User: Which surface does this minibinder cover on its target, a MobA/MobL domain-containing protein from Selenomonas?

Target: MDLQLFAIDYTKYGDKGLRSSIRHNLEQIEKHRNKIAHPEDYVTDYHLRSEQYRSGIVRHWEMEIANFRRQIANAQEEMKRRGLK

Starting binder: DKMTKQEIKDFLDGILMDMKDFVNDMGKDDDDIDEDTKAPKNLFLQRYLSIKRILTKFFKKLFS

Modelled complex:
Amino acid sequence: MDLQLFAIDYTKYGDKGLRSSIRHNLEQIEKHRNKIAHPEDYVTDYHLRSEQYRSGIVRHWEMEIANFRRQIANAQEEMKRRGLK
Amino acid sequence: DKMTKQEIKDFLDGILMDMKDFVNDMGKDDDDIDEDTKAPKNLFLQRYLSIKRILTKFFKKLFS
Repeated sequence: MDLQLFAIDYTKYGDKGLRSSIRHNLEQIEKHRNKIAHPEDYVTDYHLRSEQYRSGIVRHWEMEIANFRRQIANAQEEMKRRGLK
Repeated sequence: DKMTKQEIKDFLDGILMDMKDFVNDMGKDDDDIDEDTKAPKNLFLQRYLSIKRILTKFFKKLFS
């Protein structure tokens, strides 16, 4: 399931908002990488969960990273359209 | 190996909490977004509520 079905409309963001959104999405990528690396710190009794649960939650975190990368690309594209760096 | 109904609920609750944390995190640095552009924060909230509604319908279907 793609949890990013409702795409963000960056044309409604101010210039500072575009930069802030990129920063937040980068921070979320790093947070989710940490969840994938150390799931036992974020899921109660992770190693006691079923294999289906464990693989499913990691796949979810991977999909979220892909979504965050798409949001960054979209915000960067809007900055380019405005002639921003 | 199949997940139990309780394990499925725990899994989906975890996904919803993860998304709620993202929406809250986006609101922490709003001083870089002027008041006229804070409507996108409401779009993040609407996305969270829409996904919650979709997952709630999925739960009902799964347990019916």

Advisor: It covers a largely helical face and the target's N-terminal loop. Binder helix 1 runs from target Y53 past H60 to Q28 and F68, a connecting loop passes target H24, and helix 2 lies against target L3, F6 and Y13. All structures and binding outcomes here are computed, not measured.

User: Binder D34, in the loop, and F63, in helix 2, make no lasting target contact. With D34S and F63L, does the binder hold on any differently?

Advisor: Yes, it is predicted to hold on better, and this variant becomes the template, the design that further swaps build on. Neither new residue settles against the target. Binder D18 trades its hydrogen bond to target H32 for one to W61, and binder D21 gains one to target Q28. Any benefit seems indirect, and neither swap can claim it alone.

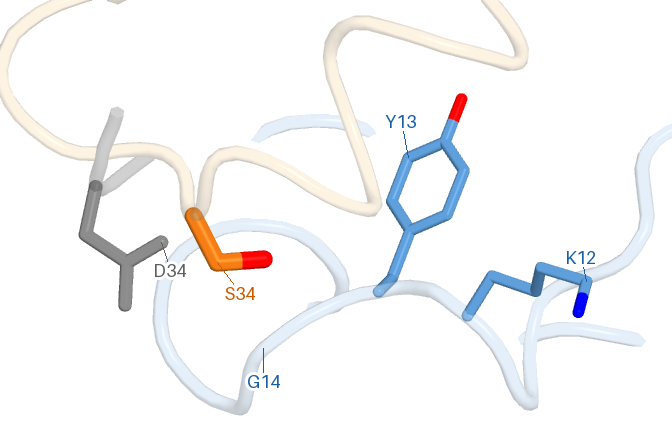
D34S near target K12, Y13 and G14, with the old side chain gray, the new one orange and target residues blue. Here and below, any dashes link polar atoms that lie close in one sampled model; a bond that most other predictions lack is treated as absent in the text.

User: Binder M3 rests on target Q52 and Y53, with a backbone hydrogen bond to Q52, while binder E7 hydrogen-bonds to target S50 and touches Y53. Does M3G with E7Q give the target a stronger partner?

Advisor: No, a far weaker one in the prediction, with no reliable placement. Lost methionine packing and altered bonding to target S50 could both contribute.

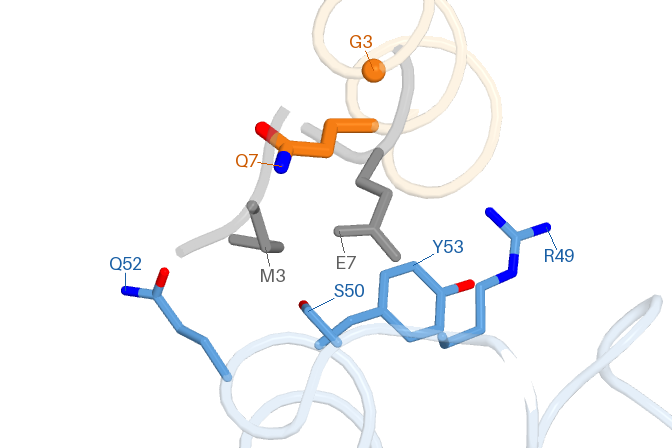
M3G and E7Q laid onto the earlier pose, beside target R49, S50, Q52 and Y53.

User: F11, in binder helix 1, nestles against target Y53, G56 and I57. Does F11I make the binder stick better?

Advisor: No, predicted binding is far worse, and no dependable pose emerges. Isoleucine branches close to the backbone and may be the wrong shape for this patch.

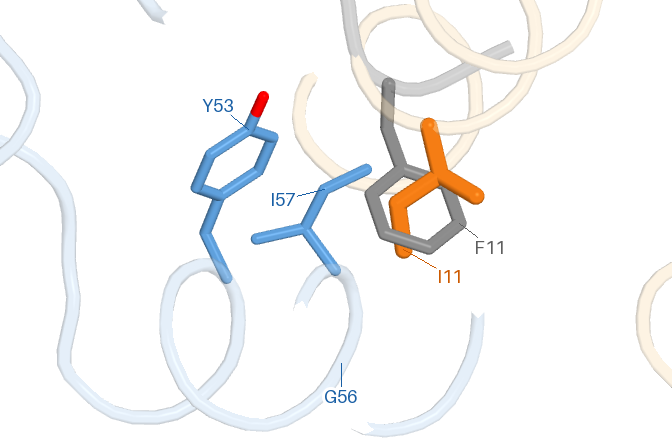
F11I beside target Y53, G56 and I57.

User: R47, in binder helix 2, leans on target F6. Is R47Q better, worse or the same?

Advisor: About the same, as modelled, so the template keeps arginine. Glutamine also lies against target F6, suggesting that this contact needs no positive charge.

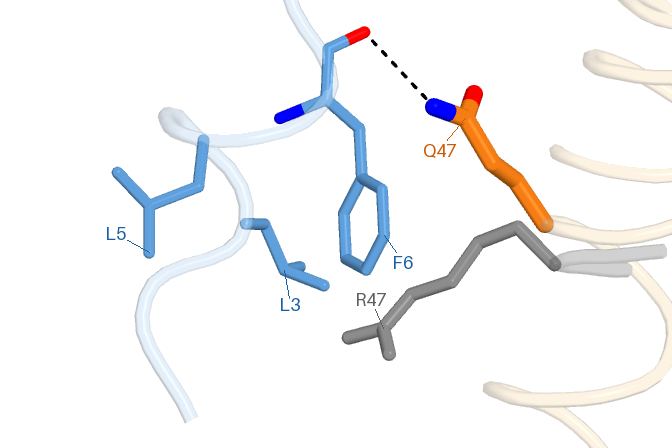
R47Q near target L3, L5 and F6.

User: I15, in binder helix 1, sits against target H60. What happens to binding with I15T?

Advisor: Predicted binding drops sharply, and the binder's position becomes uncertain. The smaller, polar threonine probably covers the histidine ring poorly.

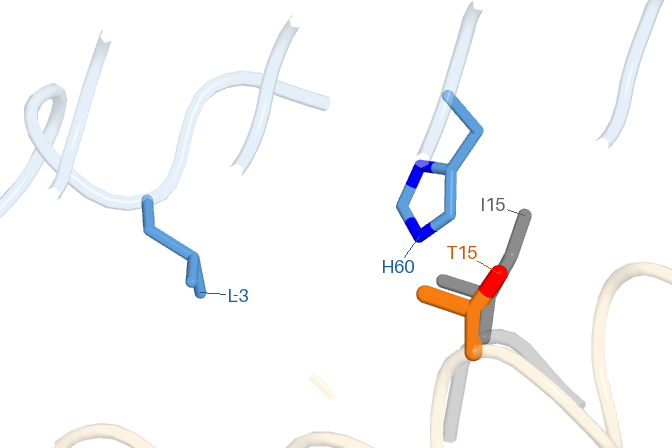
I15T with target L3 and H60.

User: Binder loop residue K28 only grazes target H24. Does K28N change the hold?

Advisor: Yes, the binder is predicted to lose some hold. Asparagine finds no stable contact, and the hydrogen bonds from binder D18 to target W61 and binder D21 to target Q28 disappear. Lysine's faint contact hardly explains this, so the effect may be indirect.

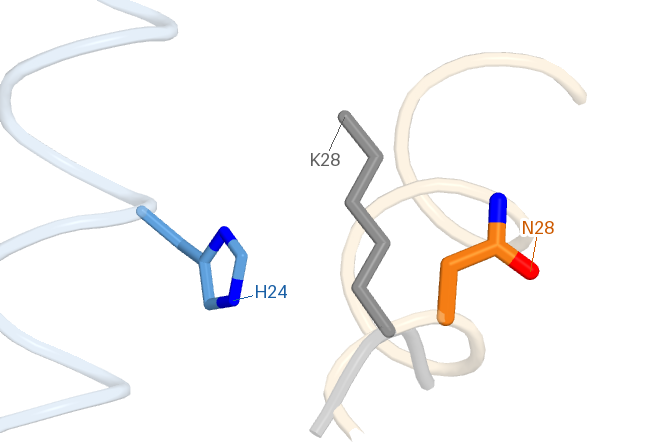
K28N near target H24.

User: Binder F11 covers target Y53, G56 and I57, and F22, further along helix 1, meets target Q28 and F68. Does F11L with F22N make a stronger partner?

Advisor: No, a roughly equivalent one by prediction, so neither is kept. The pose shifts, leucine retains the same packing partners, and asparagine hydrogen-bonds to target H32 and E64. Leucine seems to fit where isoleucine does not, though a gain from one swap could mask a cost from the other.

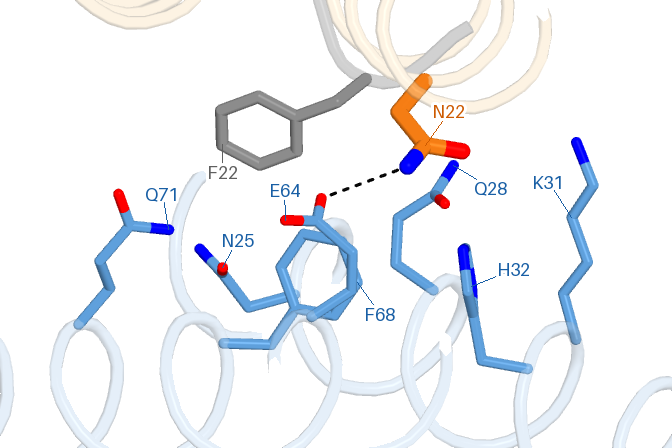
F22N among target Q28, H32, E64 and F68.

User: E7, in binder helix 1, hydrogen-bonds to both the side chain and backbone of target S50 and touches Y53. Does E7L improve binding?

Advisor: No, computed binding is far worse, with no trustworthy pose. Leucine's side chain cannot form either bond, which suggests that they anchor this end of the helix.

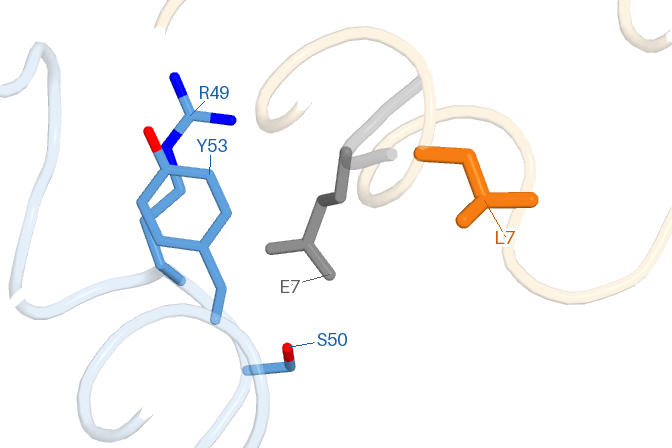
E7L laid onto the earlier pose, near target R49, S50 and Y53.

User: K2, in the binder's opening loop, brushes target S50 and Q52. How does K2T compare with the template?

Advisor: It is predicted to be about the same and is not kept. Threonine skims the same residues, so little seems to depend on this lysine.

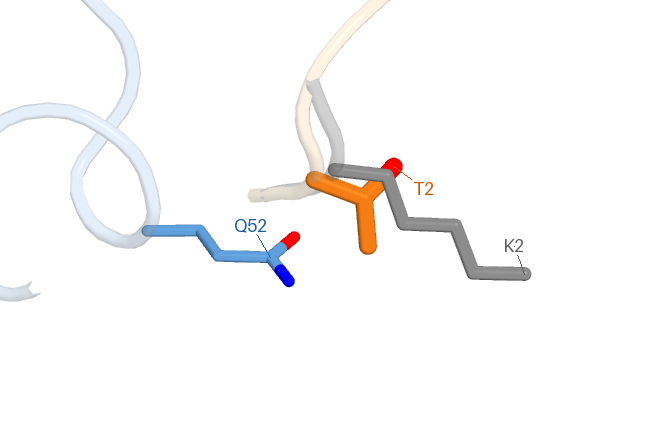
K2T beside target Q52.

User: Binder E7 bonds to target S50, and binder F22 rests on target Q28 and F68. What happens with E7F and F22A together?

Advisor: Expected binding falls steeply, and no convincing complex forms. Losing the bonds to target S50 could be enough, as E7L suggests, so alanine's share is unknown.

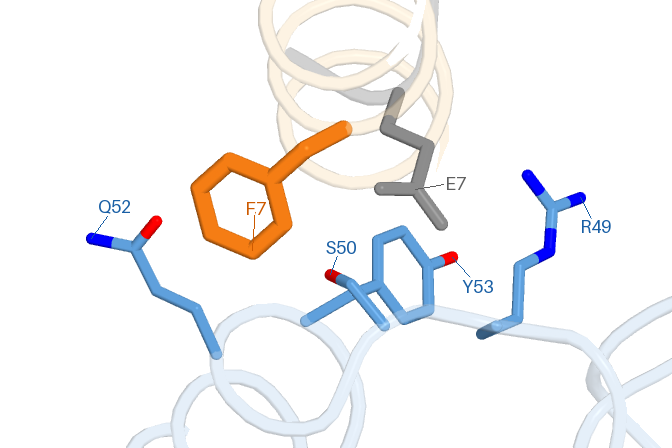
E7F laid onto the earlier pose, with target R49, S50, Q52 and Y53.

User: If F22Q alone replaces the binder ring lying against target Q28 and F68, does the hold change?

Advisor: Yes, the predicted hold is far better, and this variant becomes the template. Glutamine keeps both packing partners, adds target H32, and hydrogen-bonds to target H32 and E64. The pose shifts, with binder D18 returning to target H32 and binder D21 letting go of target Q28 and K31. This partly polar site probably suits an amide that can both donate and accept hydrogen bonds, on a chain long enough to pack.

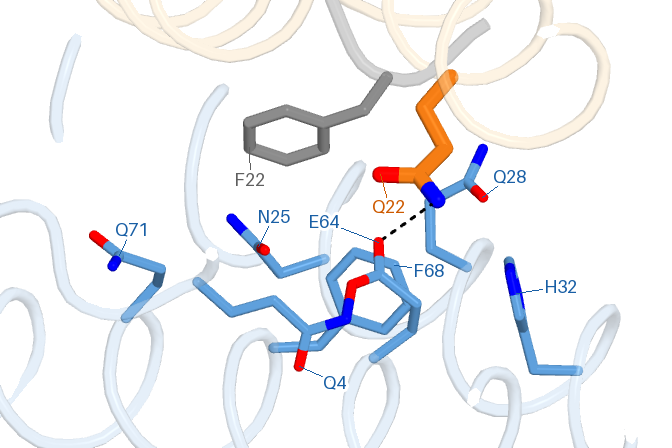
F22Q among target Q28, H32, E64 and F68.

User: In binder helix 2, R47 now touches target F6 and forms a salt bridge with target E64, while I51 rests on target L3. Does R47Q with I51K make a stronger partner?

Advisor: No, a weaker one is predicted. Glutamine moves to target L5, lysine only skims target D2 and L5, and binder F44 leaves target F68. Replacing a hydrophobic contact with a charge may hurt, but so may losing the salt bridge, which the template lacks in the earlier R47Q comparison.

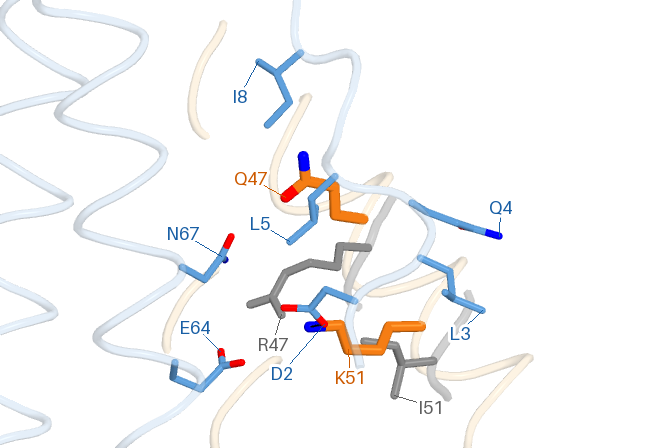
R47Q and I51K near target D2, L3, L5 and E64.

User: Binder Q22 packs among target Q28, H32 and F68 and bonds to H32 and E64. Does Q22R make it stick better?

Advisor: No, modelled binding is worse. The pose shifts, and arginine lies against target F6 and F68 without either hydrogen bond, while binder D18 loses target H32. Arginine may be too long to take over the amide's role.

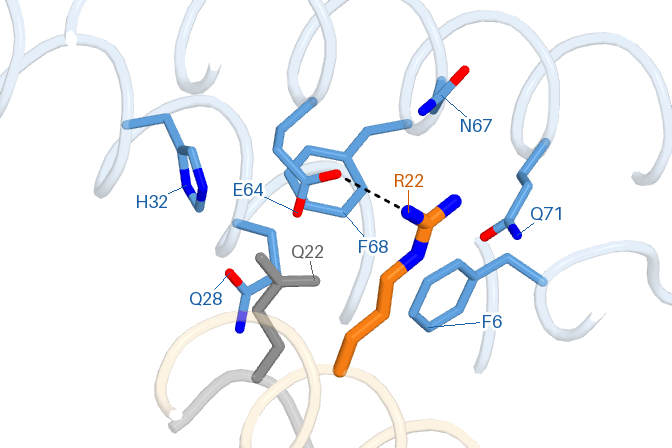
Q22R among target F6, H32, E64 and F68.

User: T37, early in binder helix 2, touches target K16. Is T37N better, worse or the same?

Advisor: Far worse, by prediction. Asparagine meets target Y13 instead, binder D36 loses target G14 and K16, and binder D30 loses its hydrogen bond to target H24. Threonine may help shape the junction between loop and helix.

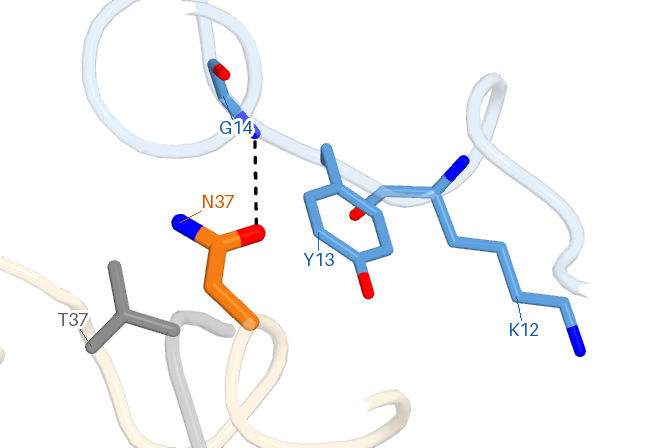
T37N near target K12, Y13 and G14, with the old binder laid onto the new pose.

User: Binder loop residue D29 scarcely reaches target R23, and A39, in helix 2, touches target Y13 and makes a backbone hydrogen bond to it. What do D29V and A39R do together?

Advisor: Predicted binding decreases. In a shifted pose, valine settles on target S20, S21 and H24, arginine has no lasting partner, and binder Q22 loses target Q28 and H32. The new packing apparently fails to offset the losses, though neither swap can be singled out.

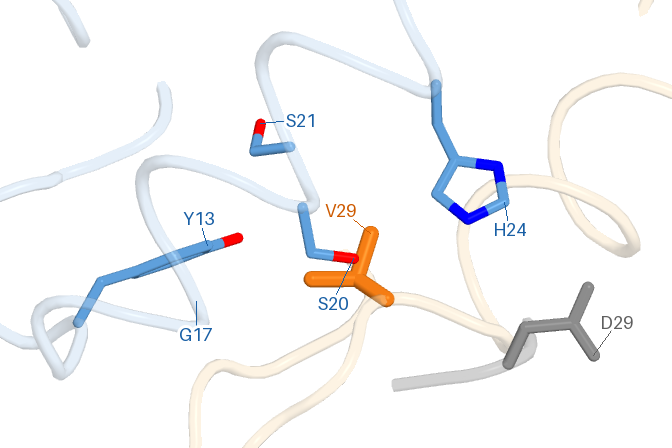
D29V near target S20, S21 and H24, with the old binder laid onto the new pose.

User: Binder E7 still bonds to target S50 and leans on Y53. Does E7Y alter the hold?

Advisor: Yes, the computed hold weakens. Tyrosine lies against target Q52 and Y53 without bonding to S50, and binder M3 loses its packing there. The ring seems to compete with methionine while giving up the polar anchor.

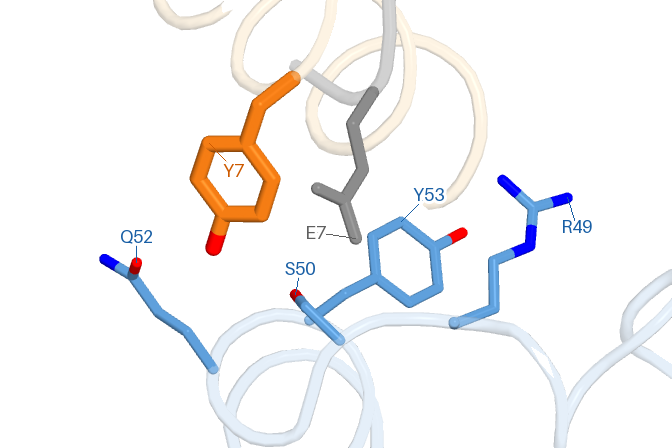
E7Y beside target R49, S50, Q52 and Y53.

User: P40, in binder helix 2, contacts target Y13 and S21. Does P40I give the target a stronger partner?

Advisor: Yes, a stronger one is predicted, and it becomes the template. Isoleucine keeps only target Y13, but binder D36 also gains packing there and binder T37 bonds to target S20. Some hydrogen bonds go, including that from binder Q22 to target H32. Replacing rigid proline may let the start of the helix settle more comfortably.

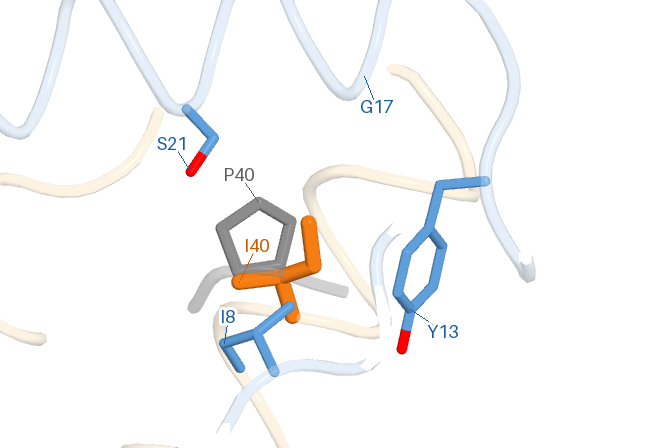
P40I with target I8, Y13, G17 and S21.

User: L55, in binder helix 2, lightly touches target M1. Does L55F make the binder stick better?

Advisor: No, predicted binding stays roughly where it is, and leucine remains. Phenylalanine packs against target M1 as binder I51 loses it, so one contact may simply replace another.

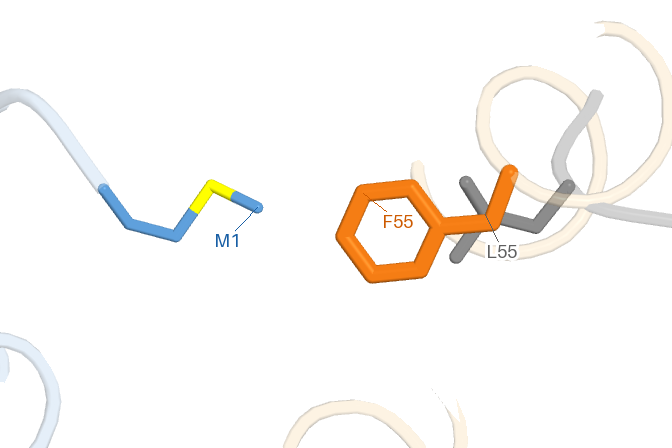
L55F beside target M1.

User: M17, in binder helix 1, has no consistent target contact. Is M17E better, worse or the same?

Advisor: About the same in the model, so the template stands. Glutamate makes no lasting contact either, which probably explains why its charge is tolerated.

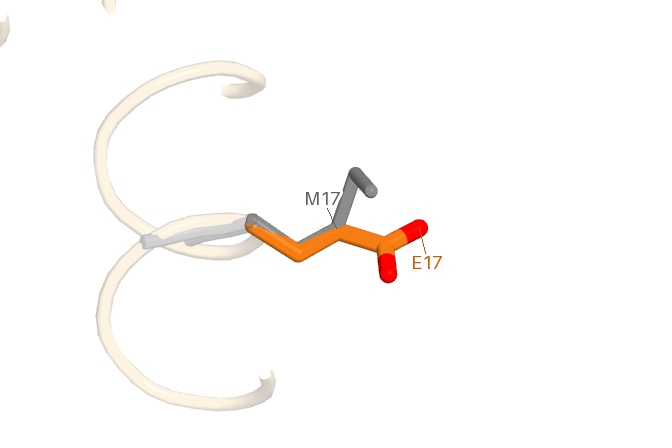
M17E, with no target residue close enough to draw.

User: Which design ranks highest overall?

Advisor: The variant carrying D34S, F63L, F22Q and P40I. It has a confidently modelled interface and is predicted to bind far better than the start.

Its sequence: DKMTKQEIKDFLDGILMDMKDQVNDMGKDDDDISEDTKAIKNLFLQRYLSIKRILTKFFKKLLS

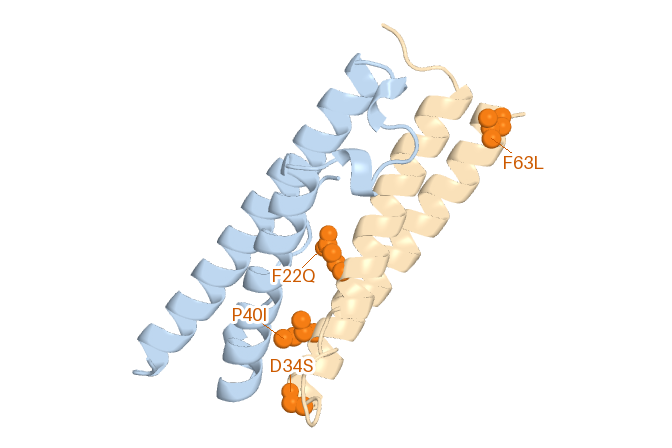
The whole final complex, with the target pale blue, the binder pale orange and side chains that differ from the start as orange spheres.

User: What does this target want from a binder?

Advisor: The predictions favor a closely matched helix 1. That means glutamate at binder position 7 to bond with target S50, phenylalanine or perhaps leucine at 11 against target Y53 and I57, and isoleucine at 15 over target H60. At binder position 22 they favor glutamine, which combines packing with hydrogen bonding near target H32 and E64. Binder D10, D18 and D25 pair with target R49, K35 and K31, though no swap tests them.

In binder helix 2, the predictions favor threonine at 37 and isoleucine at 40, with L43, F44, R47 and I51 covering the target's N-terminal loop. They argue against hydrophobic or aromatic replacements at binder position 7, isoleucine at 11, threonine at 15, arginine at 22, and asparagine at 28 or 37.